Nanobody edits against a Cytophagales anti-sigma factor antagonist

Target, the anti-sigma factor antagonist (possibly one domain of it): MVEISTKEEADYCLIEVNGEVDASSSIELDDAIKAALEKKLNLLIDLQKLDYISSAGLGVFISYLEEFKENERKMILFGLQPKVREVFEILGLQHIIKMVDTKSEGIDAV

Starting nanobody (VHH): EVQLVESGGGLVQAGGSLRLSCVASGINISNHILAWYRQPPGNERDWVATIHGRTKLYADSVKGRFTVSRDNAKNTLYLQMNSLEPEDTATYYCWDMDSRIWGQGTLVTVSS

The two are predicted to dock like this:
């Protein structure tokens, strides 16, 4: 079960993820990211309430890496909980995806 | 029982090539995010590569020399290592995101 909300700001789109992202719920995350990219906005993703992520869910972020680069837009993640952050780090994603601790740090990185 | 078993390690001269395999049993890894790690003697484990679908990500130190791939029919992850350098000497491990399991490792030694 996941709740995803999107808020459009002047310089970025904020996506808030609450709950679990797995194979059944990853489509909702994919749709939200796609919509932001179509509007040519930088993307700030609030993961403070992300409790669990599977390969299908995390794969959504991975699948957009090249497209954000090609469109010269940033995808910035913030607020990863320790157990979820550990998974990102084991996969080396901290070297490839901009991950920060707080929303203000994320806004500064836009 | 879920297991990941690495193989293909050995002794190779600098400039040589090796292909590592990681065979999964007890799970189907075809839709999983998978990674290769290495642990040089006396050092911490370092990330090498990650694969998801057609997306392949590499540490800067191996980019252009190593290629990660998978064969879904054989439930196997591969690491092709070319232009090997003594700095590549390490025990290489595979890791599966969804099962959270490491393999036992396979030793690669690159002599100068």

The site was a largely helical, hydrophobic surface including target L58, I62, L65, I90, L91 and I96, with polar S55 beside it. In the starting binder, I33 of CDR1 and M97 and D98 of CDR3 gathered around target S55, while H52, T55 and L57 of CDR2 covered target I62, L65 and I96. Binder Y37, W47 and T50 hydrogen-bonded to the target backbone from E89 to L91, and binder W95 and W102 rested against target I90. Numbering is sequential along each chain, not by an antibody scheme.

All structures were models, and all outcomes were predicted from them rather than measured. Each candidate was made from, and compared with, the running best, initially the starting design.

1. H32Y in CDR1 and T50V in CDR2 gave a much poorer predicted binder. Binder H32 had only grazed target S55, whereas T50 had touched target L91 and hydrogen-bonded to its backbone. The candidate could not be placed reliably on the target. Valine has threonine's shape without its hydroxyl, making the loss of that bond a plausible cause, though H32Y may have contributed.

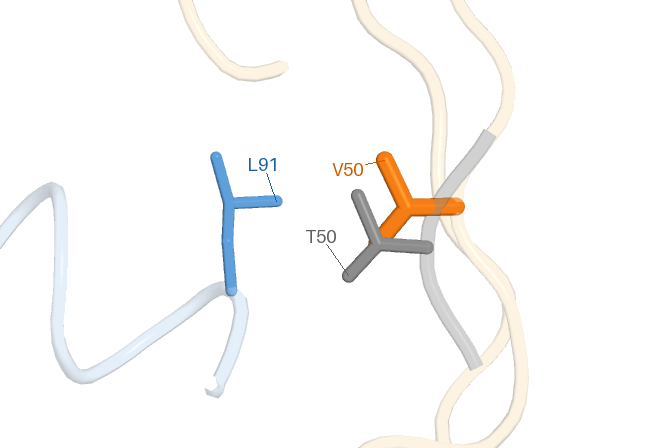
T50V beside target L91, with the old side chain gray, the new one orange and target residues blue. In every panel, a dashed line is a polar contact in that particular model; the text goes by what most predictions agree on, which may be fewer bonds.

2. With T50I in CDR2 and R100M in CDR3, predicted binding was far weaker. No dependable complex emerged. Binder R100 had made only marginal contact with target Y52, I53 and V87. Isoleucine, like valine, cannot supply the side-chain bond from T50 to target L91, again suggesting position 50 without isolating it.

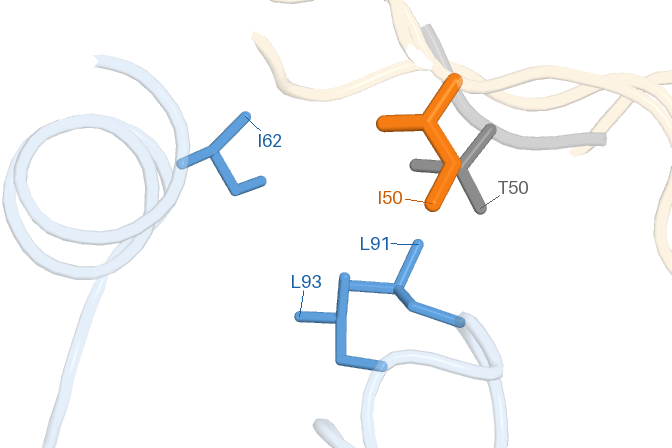
T50I with target I62, L91 and L93.

3. The candidate carrying T55V in CDR2 and S99N in CDR3 was expected to be a stronger binder. Binder V55 lay against target I62 as threonine had, and position 99 had no stable contact before or after. Binder M97 picked up target L91, while W95 lost it and I33 lost its backbone hydrogen bond to target S55. A methyl may suit the nonpolar I62 better than a hydroxyl, but neither edit was tested alone. Both were carried forward.

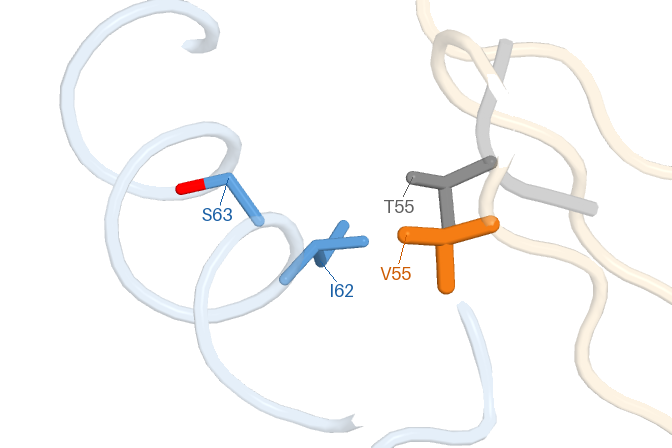
T55V near target I62 and S63.

4. L57M in CDR2 and W95V in CDR3 were expected to reduce affinity sharply. Binder L57 had touched target L65 and I96; methionine kept I96 but exchanged L65 for I62 and L93. Binder V95 lost the contact that tryptophan had made with target I90. Removing a broad ring from this hydrophobic surface was the likelier cause, although the methionine could also have mattered.

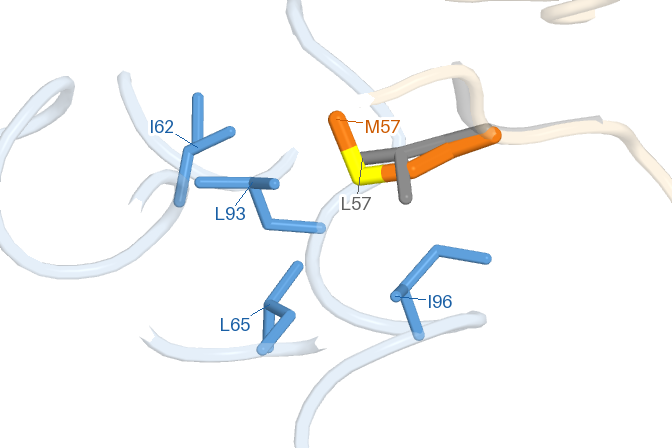
L57M among target I62, L65, L93 and I96.

5. For V55I in CDR2 with M97F in CDR3, the predicted effect was strongly negative. Binder V55 had met target I62, and M97 had lain against target L58, V87 and L91. Both replacements remained hydrophobic but were bulkier, so crowding was possible. With no trustworthy model of the complex, the cause could not be assigned.

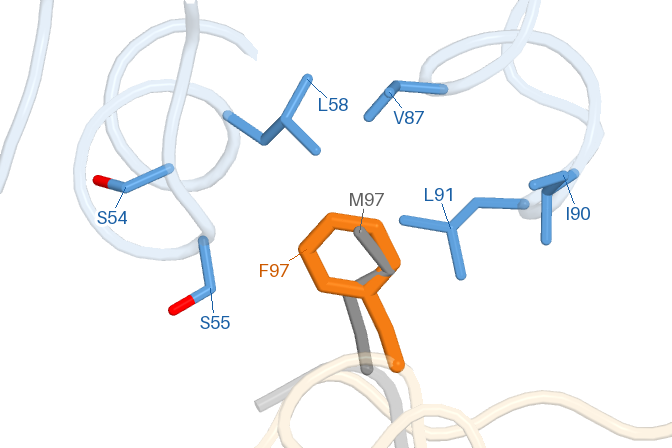
M97F with target S54, S55, L58, V87, I90 and L91.

6. R54G in CDR2 left predicted binding essentially unchanged. Neither arginine nor glycine made a lasting contact with the target, consistent with this side chain contributing little in that design. The running best kept R54.

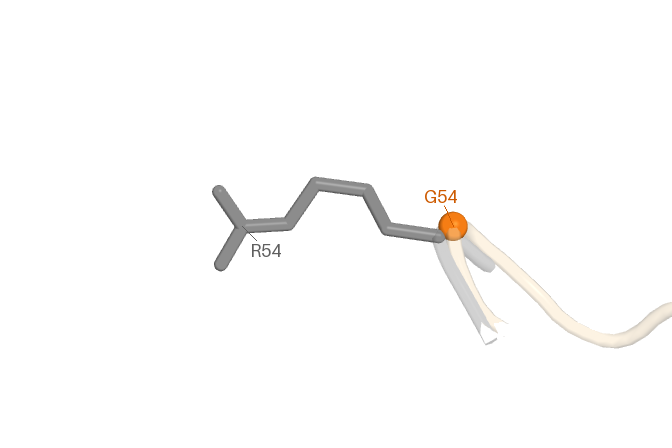
R54G, with no target residue near enough to be drawn.

7. H52S in CDR2 together with R100K in CDR3 produced a better predicted binder. Binder H52 had touched target G59 and I62, and serine retained only I62. Binder K100 brushed target V87, where arginine had lacked a stable contact. Elsewhere in the binder, I33 regained its backbone bond to target S55 and W95 returned to target L91, while I33, W47 and L57 lost target I62, I96 and L65, respectively. A smaller residue 52 may have let the binder settle differently, but the edits' effects could not be separated. Both entered the running best.

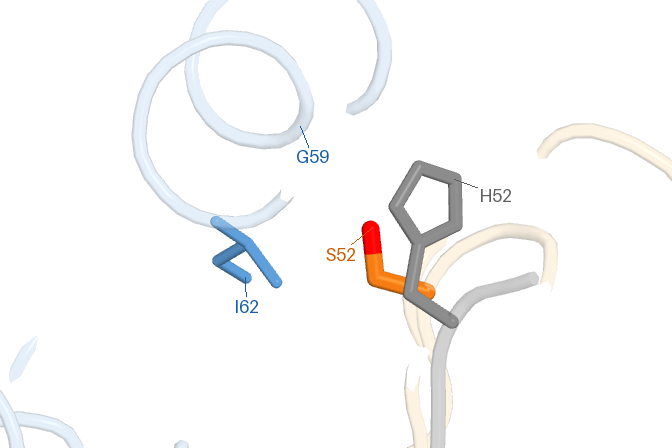
H52S next to target G59 and I62.

8. T50Y in CDR2 made predicted binding much weaker. The model no longer settled on a credible arrangement. As a lone edit, it showed that position 50 itself was sensitive. Tyrosine has a hydroxyl, but at the end of a large ring, probably too far out to reproduce threonine's bond to the target L91 backbone.

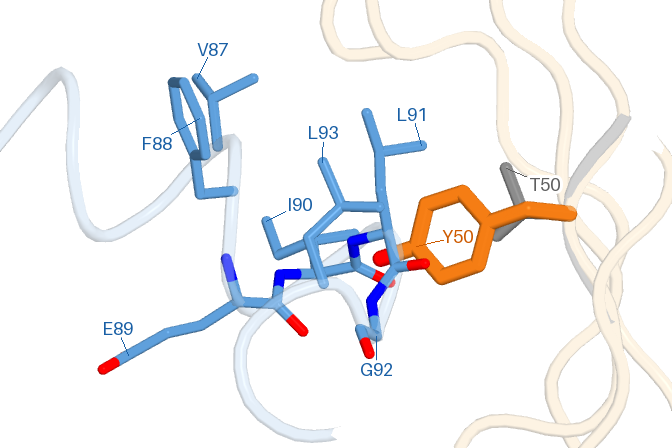
T50Y laid onto the earlier design's pose, with target residues V87 through L93.

9. The I33L candidate, edited in CDR1, was expected to be a far weaker binder. Leucine kept isoleucine's contacts with target S55, L58 and L91 and added I62, but the backbone hydrogen bond to S55 disappeared. Binder W95 also lost target L91, and M97 lost target I53 and S54. Because the two side chains differ in branching rather than size, shape probably mattered here, perhaps by positioning the neighboring CDR3.

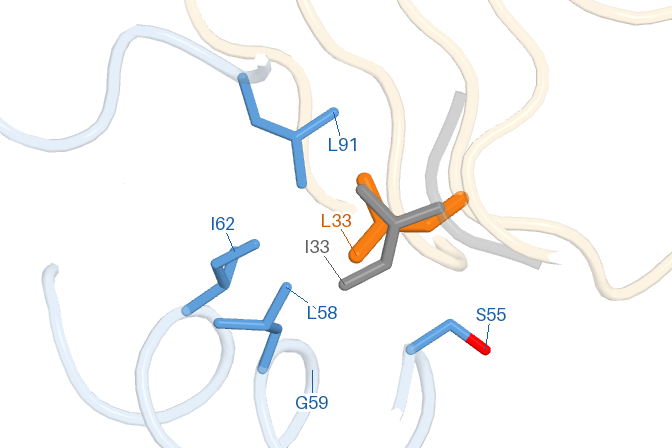
I33L among target S55, L58, G59, I62 and L91.

10. M97D in CDR3 was expected to enhance affinity. Methionine had spread across target I53, S54, S55, L58, V87 and L91. Aspartate still touched L91 and hydrogen-bonded to S55 through both backbone and side chain. Binder D98 now bonded to target S55 through its own backbone rather than to the serine's, and W47 and L57 recovered target I96 and L65. Binder I33 lost its S55 bond, and W95 its L91 contact. A short acceptor paired with the serine apparently outweighed broader nonpolar coverage. This became the running best.

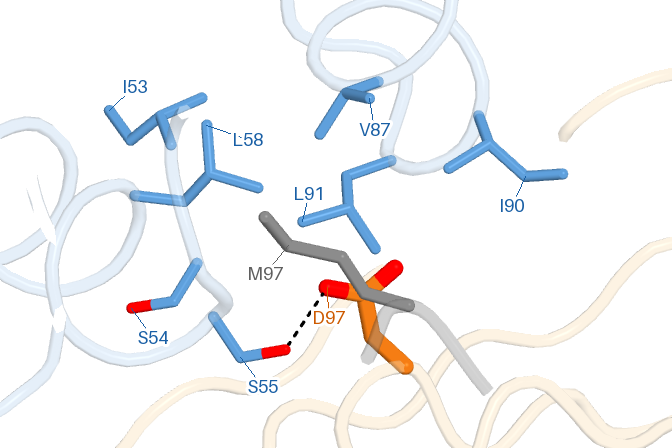
M97D with target I53, S54, S55, L58, V87, I90 and L91.

11. Combining I33V in CDR1 with T50Y in CDR2 gave a far poorer predicted binder. Its placement on the target was uncertain. Valine shortened the side chain that had met target S55, L58 and L91, and tyrosine replaced the threonine bonded to L91. T50Y alone had already had a similar effect, so little could be learned about I33V.

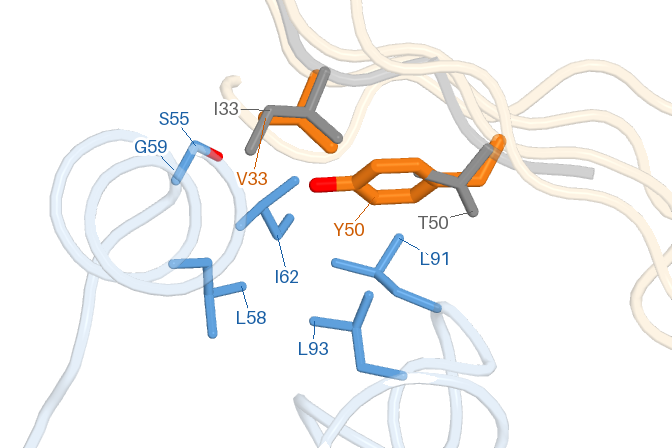
I33V and T50Y with target S55, L58, G59, I62, L91 and L93.

12. After L57G in CDR2, predicted binding was weaker. Leucine had covered target L65 and I96, whereas glycine scarcely reached I96. Binder W47, T50 and W95 also lost nonpolar contact with target I96, L91 and I90, respectively. Binder R54 formed a salt bridge with target E66 and I33 reached target I62, but these evidently did not make up for the lost hydrophobic cover.

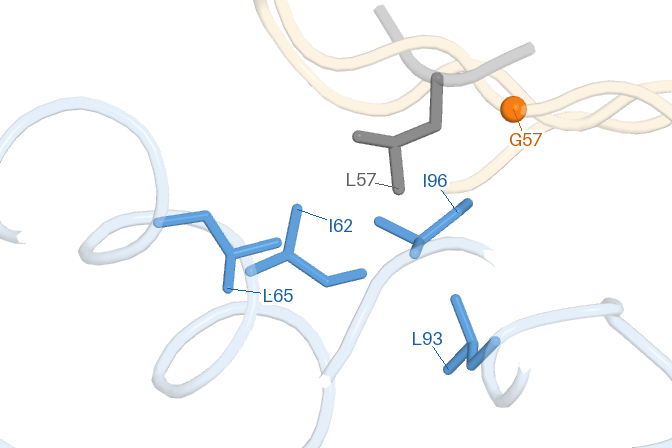
L57G near target I62, L65, L93 and I96.

13. The predicted effect of D98Q in CDR3 was about neutral. The backbone bond from binder D98 to target S55 gave way to a faint contact. Binder D97 lost its own backbone bond to S55, and I33 traded target S55 for I62. Those backbone bonds therefore seemed dispensable while the D97 side-chain bond remained. D98 was retained.

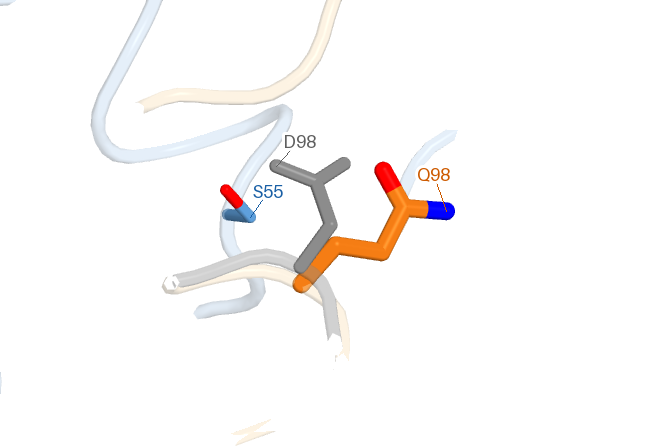
D98Q beside target S55.

14. I33D in CDR1 with D97S in CDR3 was expected to reduce affinity greatly. No convincing complex was obtained. The first edit put a charge where isoleucine had met target L58 and L91, and the second shortened and neutralized the residue bonded to target S55. Burying a carboxylate among leucines is usually costly, but either edit could have been responsible.

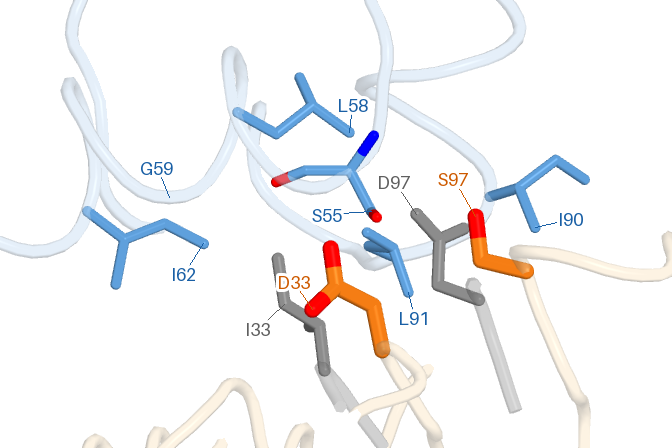
I33D and D97S with target S55, L58, G59, I62, I90 and L91.

15. D98K in CDR3 yielded a poorer predicted binder. As with glutamine, position 98 kept only a glancing contact with target S55, the backbone bonds from binder 97 and 98 were lost, and I33 left S55. Such similar contacts did not explain the different outcomes, though the positive charge may have been unwelcome here.

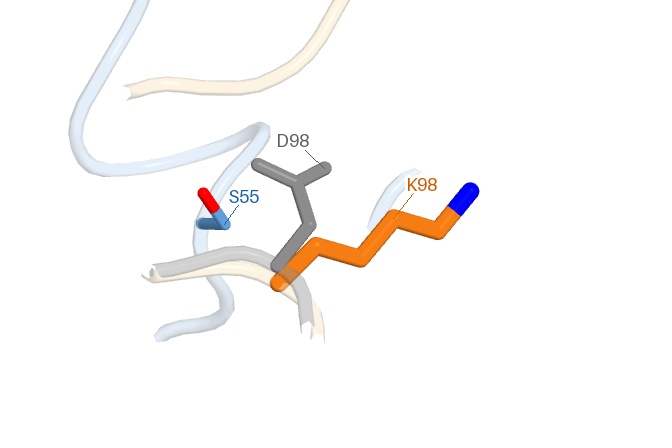
D98K beside target S55.

16. With T50G in CDR2, the candidate was expected to be a much weaker binder. It could not be positioned with confidence. Glycine removed both the hydroxyl that bonded to target L91 and the side-chain bulk that touched it. Smaller, similar-sized and larger replacements had now all fared poorly, suggesting a need for a precisely placed hydroxyl.

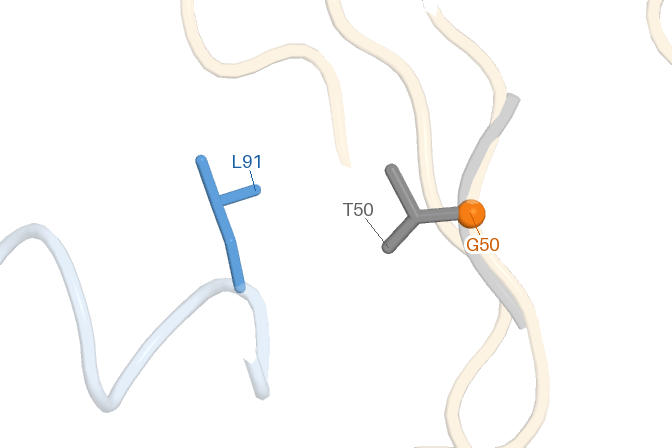
T50G beside target L91.

17. V55H in CDR2 and D97F in CDR3 had a large negative predicted effect. Binder H55 kept target I62 and added S63. Binder F97 touched target S55, L58, V87, I90 and L91 but lacked aspartate's hydrogen bonds to S55. Binder D98 bonded to that serine by its side chain instead of its backbone, and L57 reached target I62, while I33 lost target L58 and W102 lost target I90. The ring may have displaced these neighbors, although the histidine could share responsibility.

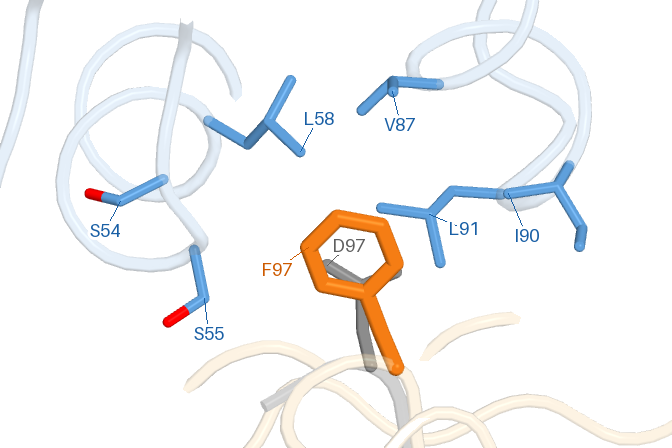
D97F with target S54, S55, L58, V87, I90 and L91.

The overall best was candidate 10, carrying H52S, T55V, M97D, S99N and R100K. Its interface was modeled with confidence, and its predicted binding was far stronger than that of the starting design.

Final sequence: EVQLVESGGGLVQAGGSLRLSCVASGINISNHILAWYRQPPGNERDWVATISGRVKLYADSVKGRFTVSRDNAKNTLYLQMNSLEPEDTATYYCWDDDNKIWGQGTLVTVSS

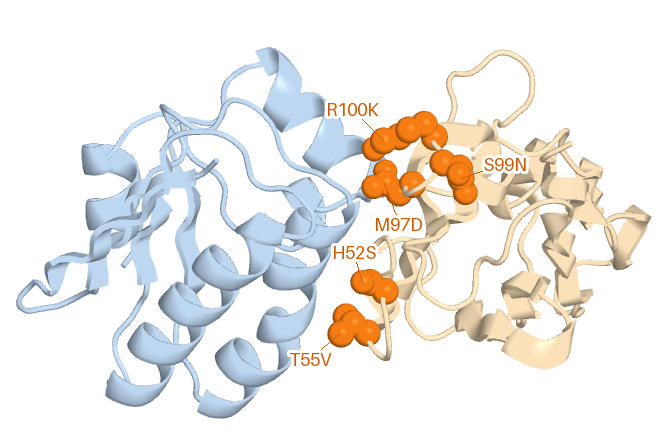
The whole final complex, with the target pale blue, the binder pale orange and side chains differing from the start as orange spheres.

The predictions favored hydrophobic cover anchored by a few well-placed hydrogen bonds. Target L91 was central, and was best served by threonine at binder 50, bonded to its backbone alongside W47. Binder Y37, W95 and W102 supplied aromatic surfaces for target I90, although Y37, W47 and W102 were never varied. Isoleucine at binder 33 suited target L58 and L91, and leucine at 57 suited target L65 and I96. Against target I62, the compact S52 and V55 were favored, each only as part of a paired edit. Target S55 was better matched by aspartate than methionine at binder 97.

The predictions argued against replacing binder T50, changing I33 even to leucine, stripping the side chain from 57 or placing lysine at 98, where glutamine was tolerated. Phenylalanine at 97, larger residues at 55, aspartate at 33 and valine at 95 also looked unfavorable, on the less certain evidence of paired edits.